An arginine flanked by leucines and a valine marks this site on a LysR family transcriptional regulator from the Terrabacteria group. The sequence used may represent a single domain of the protein.

Target: MAPDLRAIPRRELVTLLAYAEAGSHKAAAHRLGISESACRQRISQLMRRVGSRNAAQAVWRLRQHLEAEPQLV

Starting nanobody: QVQLVESGGGSVQAGGSLRLSCAASGQTDSTLVMGWFRQAPGKEREGVAALYTLLGITYYADSVKGRFTVSLDNAKNTVYLQMNSLKPEDTALYYCAAALALDPRVLNPGIYDYWGQGTQVTVSA

Backbone model:
Amino acid sequence: MAPDLRAIPRRELVTLLAYAEAGSHKAAAHRLGISESACRQRISQLMRRVGSRNAAQAVWRLRQHLEAEPQLV
Amino acid sequence: QVQLVESGGGSVQAGGSLRLSCAASGQTDSTLVMGWFRQAPGKEREGVAALYTLLGITYYADSVKGRFTVSLDNAKNTVYLQMNSLKPEDTALYYCAAALALDPRVLNPGIYDYWGQGTQVTVSA
């Protein structure tokens, strides 16, 4: 099932990218100024939206969808 | 709500360069896609370039690839369009646009929620 990219909130994207850079939920949460539980929740929601089993797969799927040739009218 | 103001348009000779700016204000951290569009008299508005603000992924219409570059300065909430090797066919009113949601149809004007008033670019032979 193709994900609805339009439904992805900005906060989930920012959190996933912070996690990918920082390497842990604790470090990402620290950088963002949020709780570790909020960080985990945001990443878990984004993983569900894109149908991934882990955060690395979520990043890969998101970039794959966004790097495809843009659709015209 | 987001407001967009374009600047940097003008007249140049073919082969010249211009740099357009799009200053964003308001709830600018809500935008996920920024796009540049253009409309020449008697033609439909067409997508020129676009950028996913968080991932930095960019796209260009075939007609401008290799000549135009879109970029973002997050500190200034400003998107730029560097236009090199300009041709008379590039003459148009150029618009900046912003979208609040991710959407892969980045050169389609229908995905964009906010628009600037436009800045004129005129390229003489």
């Amino acid at each position: 099932m193709a994900p609805d990219l339009r439904a992805i909130p900005r906060r989930e994207l920012v959190t996933l990218l912070a996690y990918a850079e920082a390497g842990s939920h604790k470090a990402a949460a620290h950088r963002l100024g949020i709780s570790e539980s909020a960080c985990r929740q945001r990443i878990s929601q984004l993983m569900r939206r894109v149908g991934s089993r882990n955060a690395a797969q979520a990043v890969w799927r998101l970039r794959q969808h966004l790097e495809a040739e843009p659709q015209l009218v | 709500q987001v407001q967009l103001v374009e600047s940097g348009g003008g007249s140049v000779q073919a082969g010249g360069s211009l740099r357009l700016s799009c200053a964003a204000s308001g709830q600018t951290d809500s935008t996920l896609v920024m796009g540049w569009f253009r409309q020449a008299p008697g033609k439909e508005r067409e997508g020129v370039a676009a950028l996913y603000t968080l991932l930095g992924i960019t796209y260009y219409a075939d007609s401008v690839k290799g000549r135009f570059t879109v970029s973002l300065d997050n500190a200034k909430n400003t998107v730029y369009l560097q236009m090199n090797s300009l041709k008379p066919e590039d003459t148009a009113l150029y618009y900046c646009a912003a979208a609040l949601a991710l959407d892969p149809r980045v050169l389609n004007p229908g995905i964009y929620d906010y628009w600037g008033q436009g800045t004129q670019v005129t390229v003489s032979a």

All structures here are computed, and so is every verdict on whether a change helps or harms binding. Numbering runs sequentially along each chain, without an antibody scheme. Changed residues always belong to the nanobody.

Initially, the nanobody's CDR1 meets target Arg10, CDR2 covers target Leu13, Val14, Leu17 and Leu66, and CDR3 reaches target Leu5, Arg6 and Pro70. Each candidate is compared with the working design, the best so far.

## Candidate 1

Tyr59Phe + Leu102Val alters two loops. In CDR2, Tyr59 hydrogen-bonds to the target backbone at Leu66, Glu67 and Ala68 and rests against Pro70. In CDR3, Leu102 contacts target Leu5 and Leu13 and pairs backbones with Arg6. Predicted binding is far weaker, with no reliable pose. Removing a hydroxyl and shortening a hydrophobic side chain could each contribute.

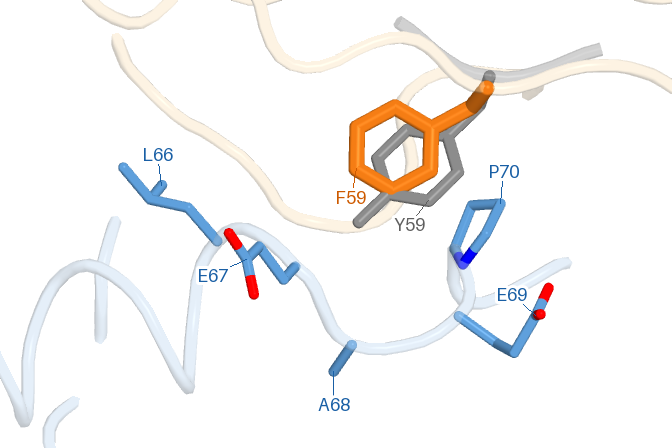
Tyr59Phe beside target Leu66 to Pro70, with the old side chain gray, the new one orange and target residues blue. The close-ups each come from a single predicted structure, whose polar contacts are dashed; some don't hold up in repeat predictions, and the text doesn't count them.

## Candidate 2

Ile57Val + Leu102Val shortens Leu102 again, along with CDR2's Ile57, which lies against target Arg63, Leu66 and Glu67. The predicted effect is strongly negative, and the model cannot place the nanobody with confidence. Valine may lack the reach needed at either position.

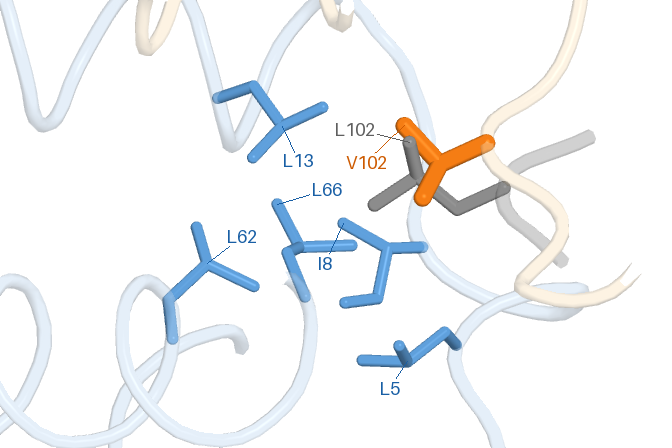
Leu102Val among target Leu5, Ile8, Leu13, Leu62 and Leu66.

## Candidate 3

Tyr59Leu + Leu102Tyr exchanges the residue facing target Pro70 with the one facing target Leu5 and Leu13. This candidate is expected to be a much weaker binder. No dependable pose emerges, though a bulky, polar-tipped ring might fit poorly among the target's leucines.

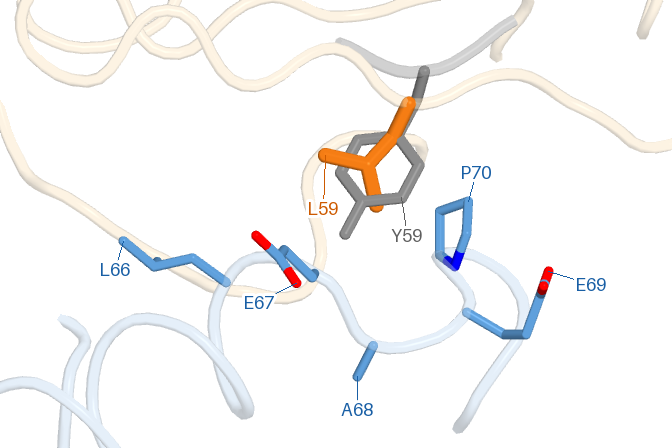
Tyr59Leu near target Leu66 to Pro70.

## Candidate 4

Tyr52Lys + Leu55Glu replaces two CDR2 residues that touch target Leu66, with Leu55 also reaching Leu17. By the model, binding is much less likely, and the pose is unresolved. Burying charges against leucines probably costs hydration without supplying a partner.

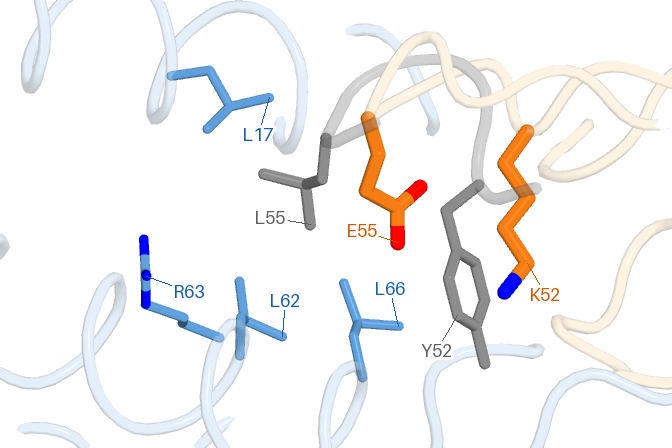
Tyr52Lys + Leu55Glu beside target Leu17, Leu62, Arg63 and Leu66.

## Candidate 5

Asp29Pro + Leu54Ala changes a CDR1 residue with a backbone hydrogen bond to target Arg10 and a CDR2 residue covering target Leu13 and Val14. Predicted binding weakens sharply, leaving no trustworthy complex. Proline may distort the loop, while alanine would cover less hydrophobic surface.

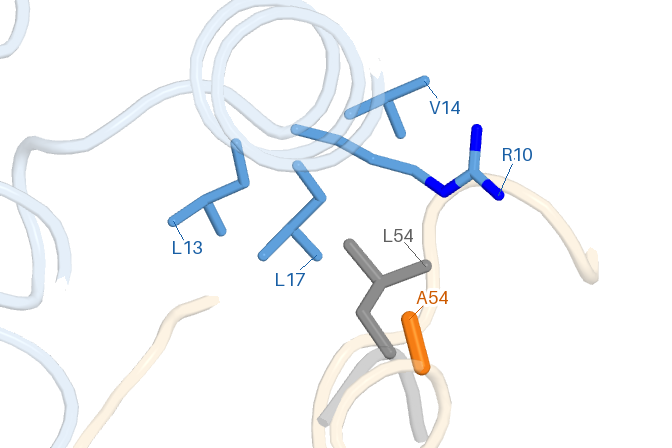
Leu54Ala, overlaid on the earlier design's pose, near target Arg10, Leu13, Val14 and Leu17.

## Candidate 6

Leu102Met + Asp103Thr changes the leucine facing target Leu5 and Leu13 and the neighboring aspartate, which lies against target Arg6. The predicted effect is heavily negative, again without a credible pose. Methionine's different shape or the lost negative charge could be responsible. The starting sequence remains the working design.

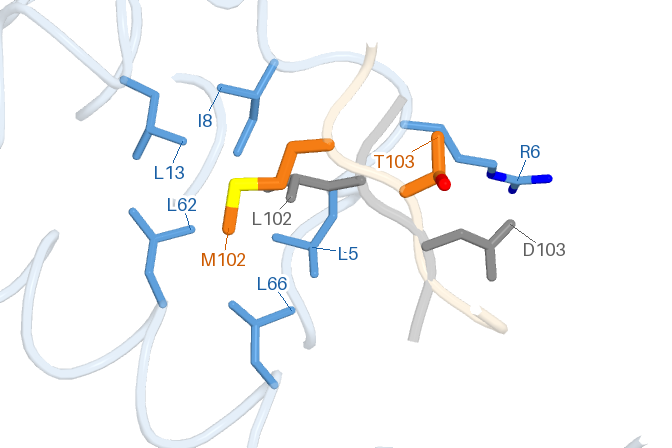
Leu102Met + Asp103Thr near target Leu5, Arg6, Ile8 and Leu13.

## Candidate 7

Leu32Phe + Pro104Arg enlarges a CDR1 residue touching target Arg10 and replaces a CDR3 proline that only grazes target Leu5, His65, Pro70 and Gln71. Predicted binding is stronger, and both changes are kept.

Phe32 contacts target Leu13 as well as Arg10, and nanobody Thr31 gains a backbone hydrogen bond to Arg10. Arg104 lies against target Leu5 and Gln71, hydrogen-bonds to the backbone of His65 and Glu69, and pairs backbones with Gln71. Either set of contacts could explain the gain.

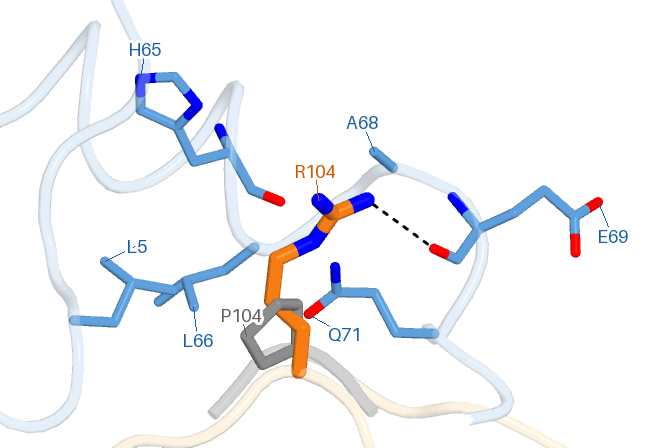
Pro104Arg among target Leu5, His65, Glu69 and Gln71.

## Candidate 8

Arg104Pro reverses one change, removing the arginine that bonds to target His65, Glu69 and Gln71 while retaining Phe32. The result is expected to be a weaker binder, so Arg104 stays.

Proline keeps only the contact with target Leu5, and nanobody Arg105 loses touch with Gln71. This isolates a contribution from Arg104, probably because both its side chain and its backbone can donate hydrogen bonds, which proline cannot.

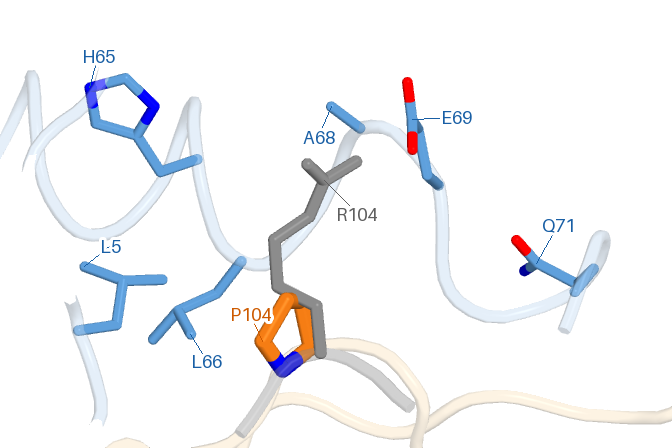
Arg104Pro among target Leu5, His65, Glu69 and Gln71.

## Candidate 9

Leu55Phe + Ile57Val reshapes CDR2. Leu55 touches target Leu17 and Leu66 and makes a backbone hydrogen bond with Arg63, while Ile57 spans target Arg63, Leu66 and Glu67. The model finds binding far less likely.

Phe55 contacts target Leu13, Arg63 and Leu66 but loses Leu17 and the hydrogen bond, and Val57 retains only Glu67. Nanobody Asn108 gains target Val73, but Arg104 lets go of Gln71. The altered packing may shift the whole nanobody.

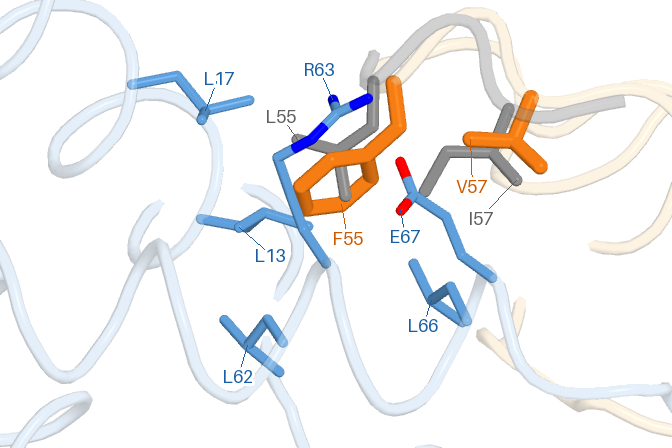
Leu55Phe + Ile57Val near target Leu13, Leu17, Arg63, Leu66 and Glu67.

## Candidate 10

Tyr59Val + Leu102Phe replaces the tyrosine bonded to the target backbone at Leu66 to Ala68 and the leucine now lying against target Leu5 and Leu66. Predicted binding is much weaker, and the placement is uncertain. Every unsuccessful Tyr59 variant so far also changes Leu102, so losing that leucine could account for them all.

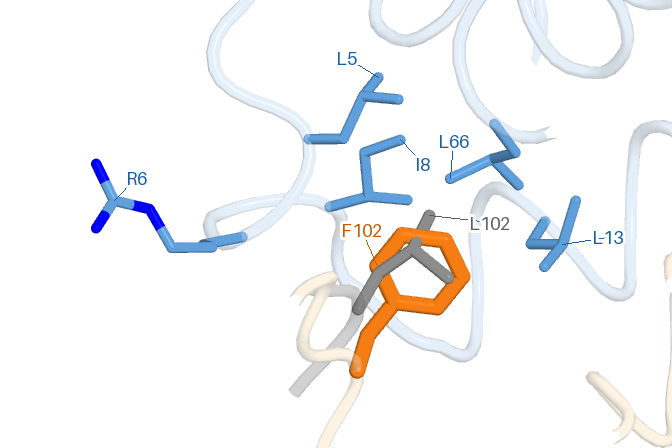
Leu102Phe among target Leu5, Arg6, Ile8, Leu13 and Leu66.

## Candidate 11

Ser30Thr + Ala101Val enlarges a CDR1 serine that brushes target Arg10 and a CDR3 alanine against target Arg6. The predicted effect is positive, and the pair joins the working design. Both residues keep the same partners, so the contacts do not explain the gain. Branched side chains might steady the loops.

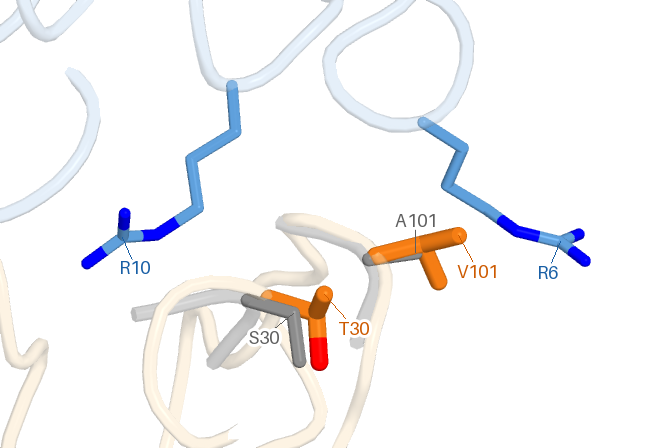
Ser30Thr + Ala101Val near target Arg6 and Arg10.

## Candidate 12

Thr30Ser + Asp103Gly restores the serine at the edge of target Arg10 and removes the side chain resting on target Arg6. This candidate is expected to bind far more weakly.

Ser30 still skims Arg10, but Gly103 has no stable partner. Nanobody Arg104 loses its backbone pairing with target Gln71 and Val106 leaves Pro70, although Arg105 gains Leu72. Glycine may loosen CDR3 as well as removing a favorable charge, but its effect is not isolated.

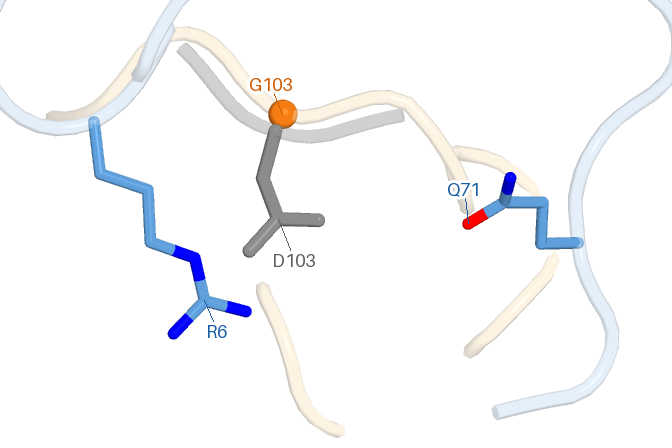
Asp103Gly near target Arg6 and Gln71.

## Candidate 13

Phe32Glu + Leu107Pro replaces the ring against target Arg10 and Leu13 and a CDR3 leucine that currently has no persistent contact. Binding becomes much less likely, by the model.

Glu32 forms a salt bridge with target Arg10 but gives up Leu13. Pro107 meets target Pro70 as nanobody Val106 loses it. An exposed salt bridge may not repay the lost hydrophobic contact, and proline may also disturb the loop.

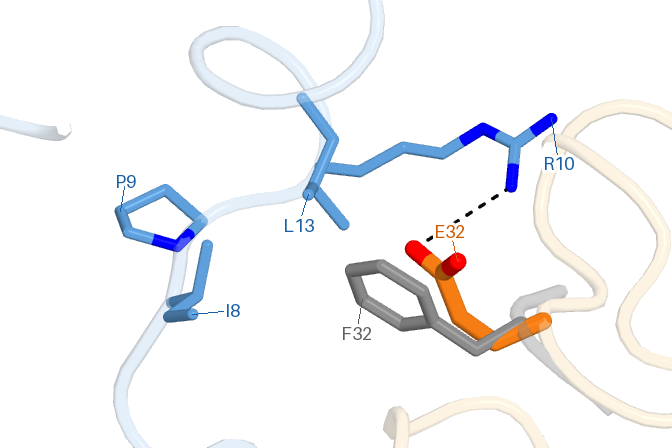
Phe32Glu beside target Ile8, Pro9, Arg10 and Leu13.

## Candidate 14

Tyr59Thr shrinks a residue that, in the current working design, contacts only target Pro70. Predicted binding is stronger, and the change is carried forward.

Thr59 scarcely reaches Pro70, nanobody Val106 loses that contact, and Arg104 no longer packs against target Gln71. These losses do not explain the improvement. The tyrosine is evidently dispensable in this background, which adds to the suspicion that the Leu102 changes hurt the earlier pairs.

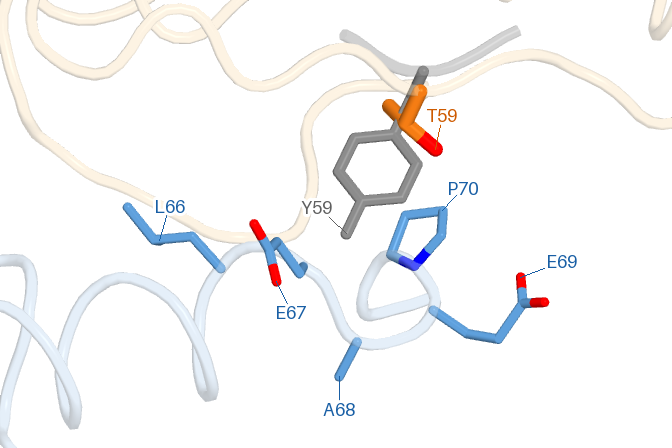
Tyr59Thr near target Leu66 to Pro70.

## Candidate 15

Thr53Lys changes a CDR2 residue in only glancing contact with target Arg10. The predicted effect is strongly negative. Lys53 brings a positive charge close to that arginine, making repulsion the likely cause.

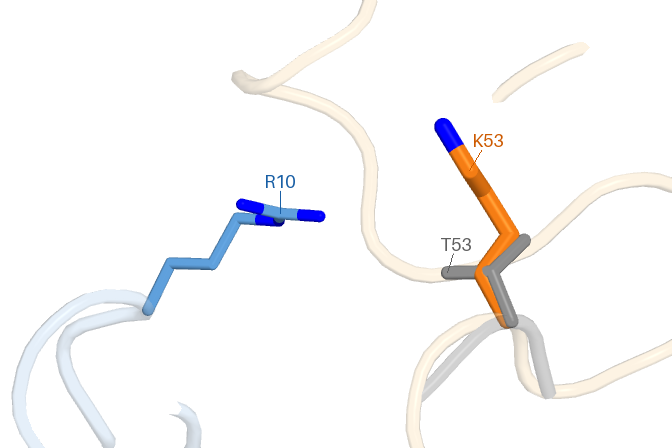
Thr53Lys beside target Arg10.

## Candidate 16

Leu102Pro + Arg104Ile replaces two CDR3 residues, the first contacting target Leu5, Arg6 and Leu66, the second target Leu5, His65, Glu69 and Gln71. A far weaker binder is expected.

The nanobody adopts a different pose, with Pro102 against target Ala18, Arg31 and Leu32, and Ile104 against target Arg10, Leu13, Val14 and Val73. Losing the hydrogen bonds at both positions probably frees CDR3 from its original seat.

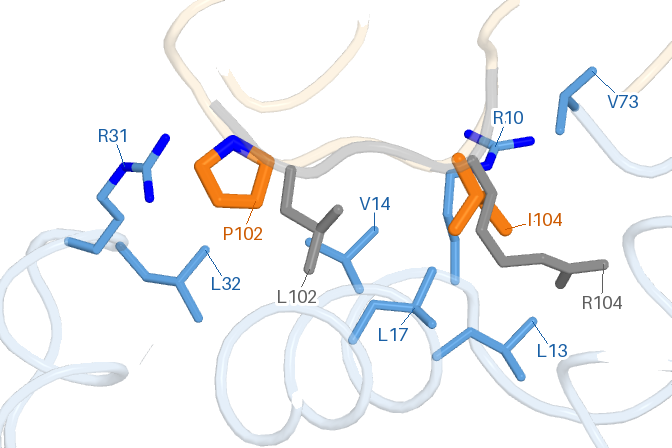
Leu102Pro + Arg104Ile, with the old binder overlaid on the new pose, near target Arg10, Leu13, Val14, Arg31, Leu32 and Val73.

## What the predictions favor

The best design is candidate 14, carrying Ser30Thr + Leu32Phe + Tyr59Thr + Ala101Val + Pro104Arg. Its predicted binding is far stronger than the starting nanobody's, and its interface is modelled with confidence.

Final nanobody: QVQLVESGGGSVQAGGSLRLSCAASGQTDTTFVMGWFRQAPGKEREGVAALYTLLGITTYADSVKGRFTVSLDNAKNTVYLQMNSLKPEDTALYYCAAALVLDRRVLNPGIYDYWGQGTQVTVSA

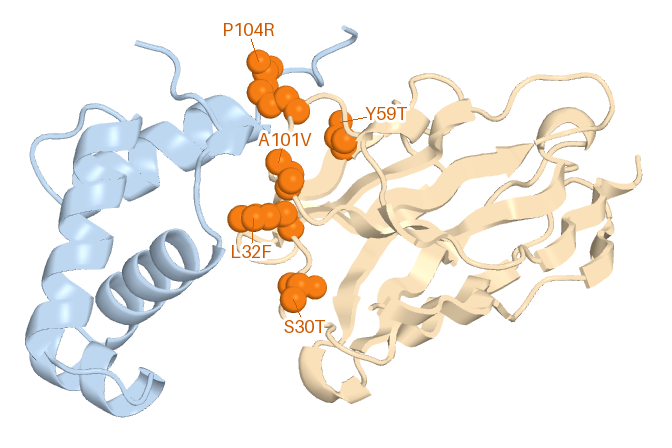
The final complex, with the target pale blue, the nanobody pale orange and side chains that differ from the start as orange spheres.

The predictions favor a hydrophobic center edged with backbone hydrogen bonds. In CDR3, Leu102 packs against target Leu5 and Leu66 and pairs backbones with Arg6, Asp103 forms a salt bridge with Arg6, and Arg104 bonds to the target backbone at His65, Glu69 and Gln71. Arg104 has direct support from its reversal. Every candidate replacing Leu102 fares poorly, though always alongside another change.

In CDR2, the model favors keeping Tyr52, Leu54, Leu55 and Ile57 over target Leu13, Val14, Leu17 and Leu66, with the smaller threonine preferred to tyrosine at 59. In CDR1, Phe32 covers target Arg10 and Leu13, while Asp29 and Thr31 make backbone hydrogen bonds with Arg10. Thr30 and Val101 are supported only as a pair.

The clearest things to avoid are lysine at nanobody position 53, near target Arg10, and proline at 104. Paired changes also argue against charges on the leucine patch, shortened hydrophobic side chains at 54, 57 and 102, and glycine at 103.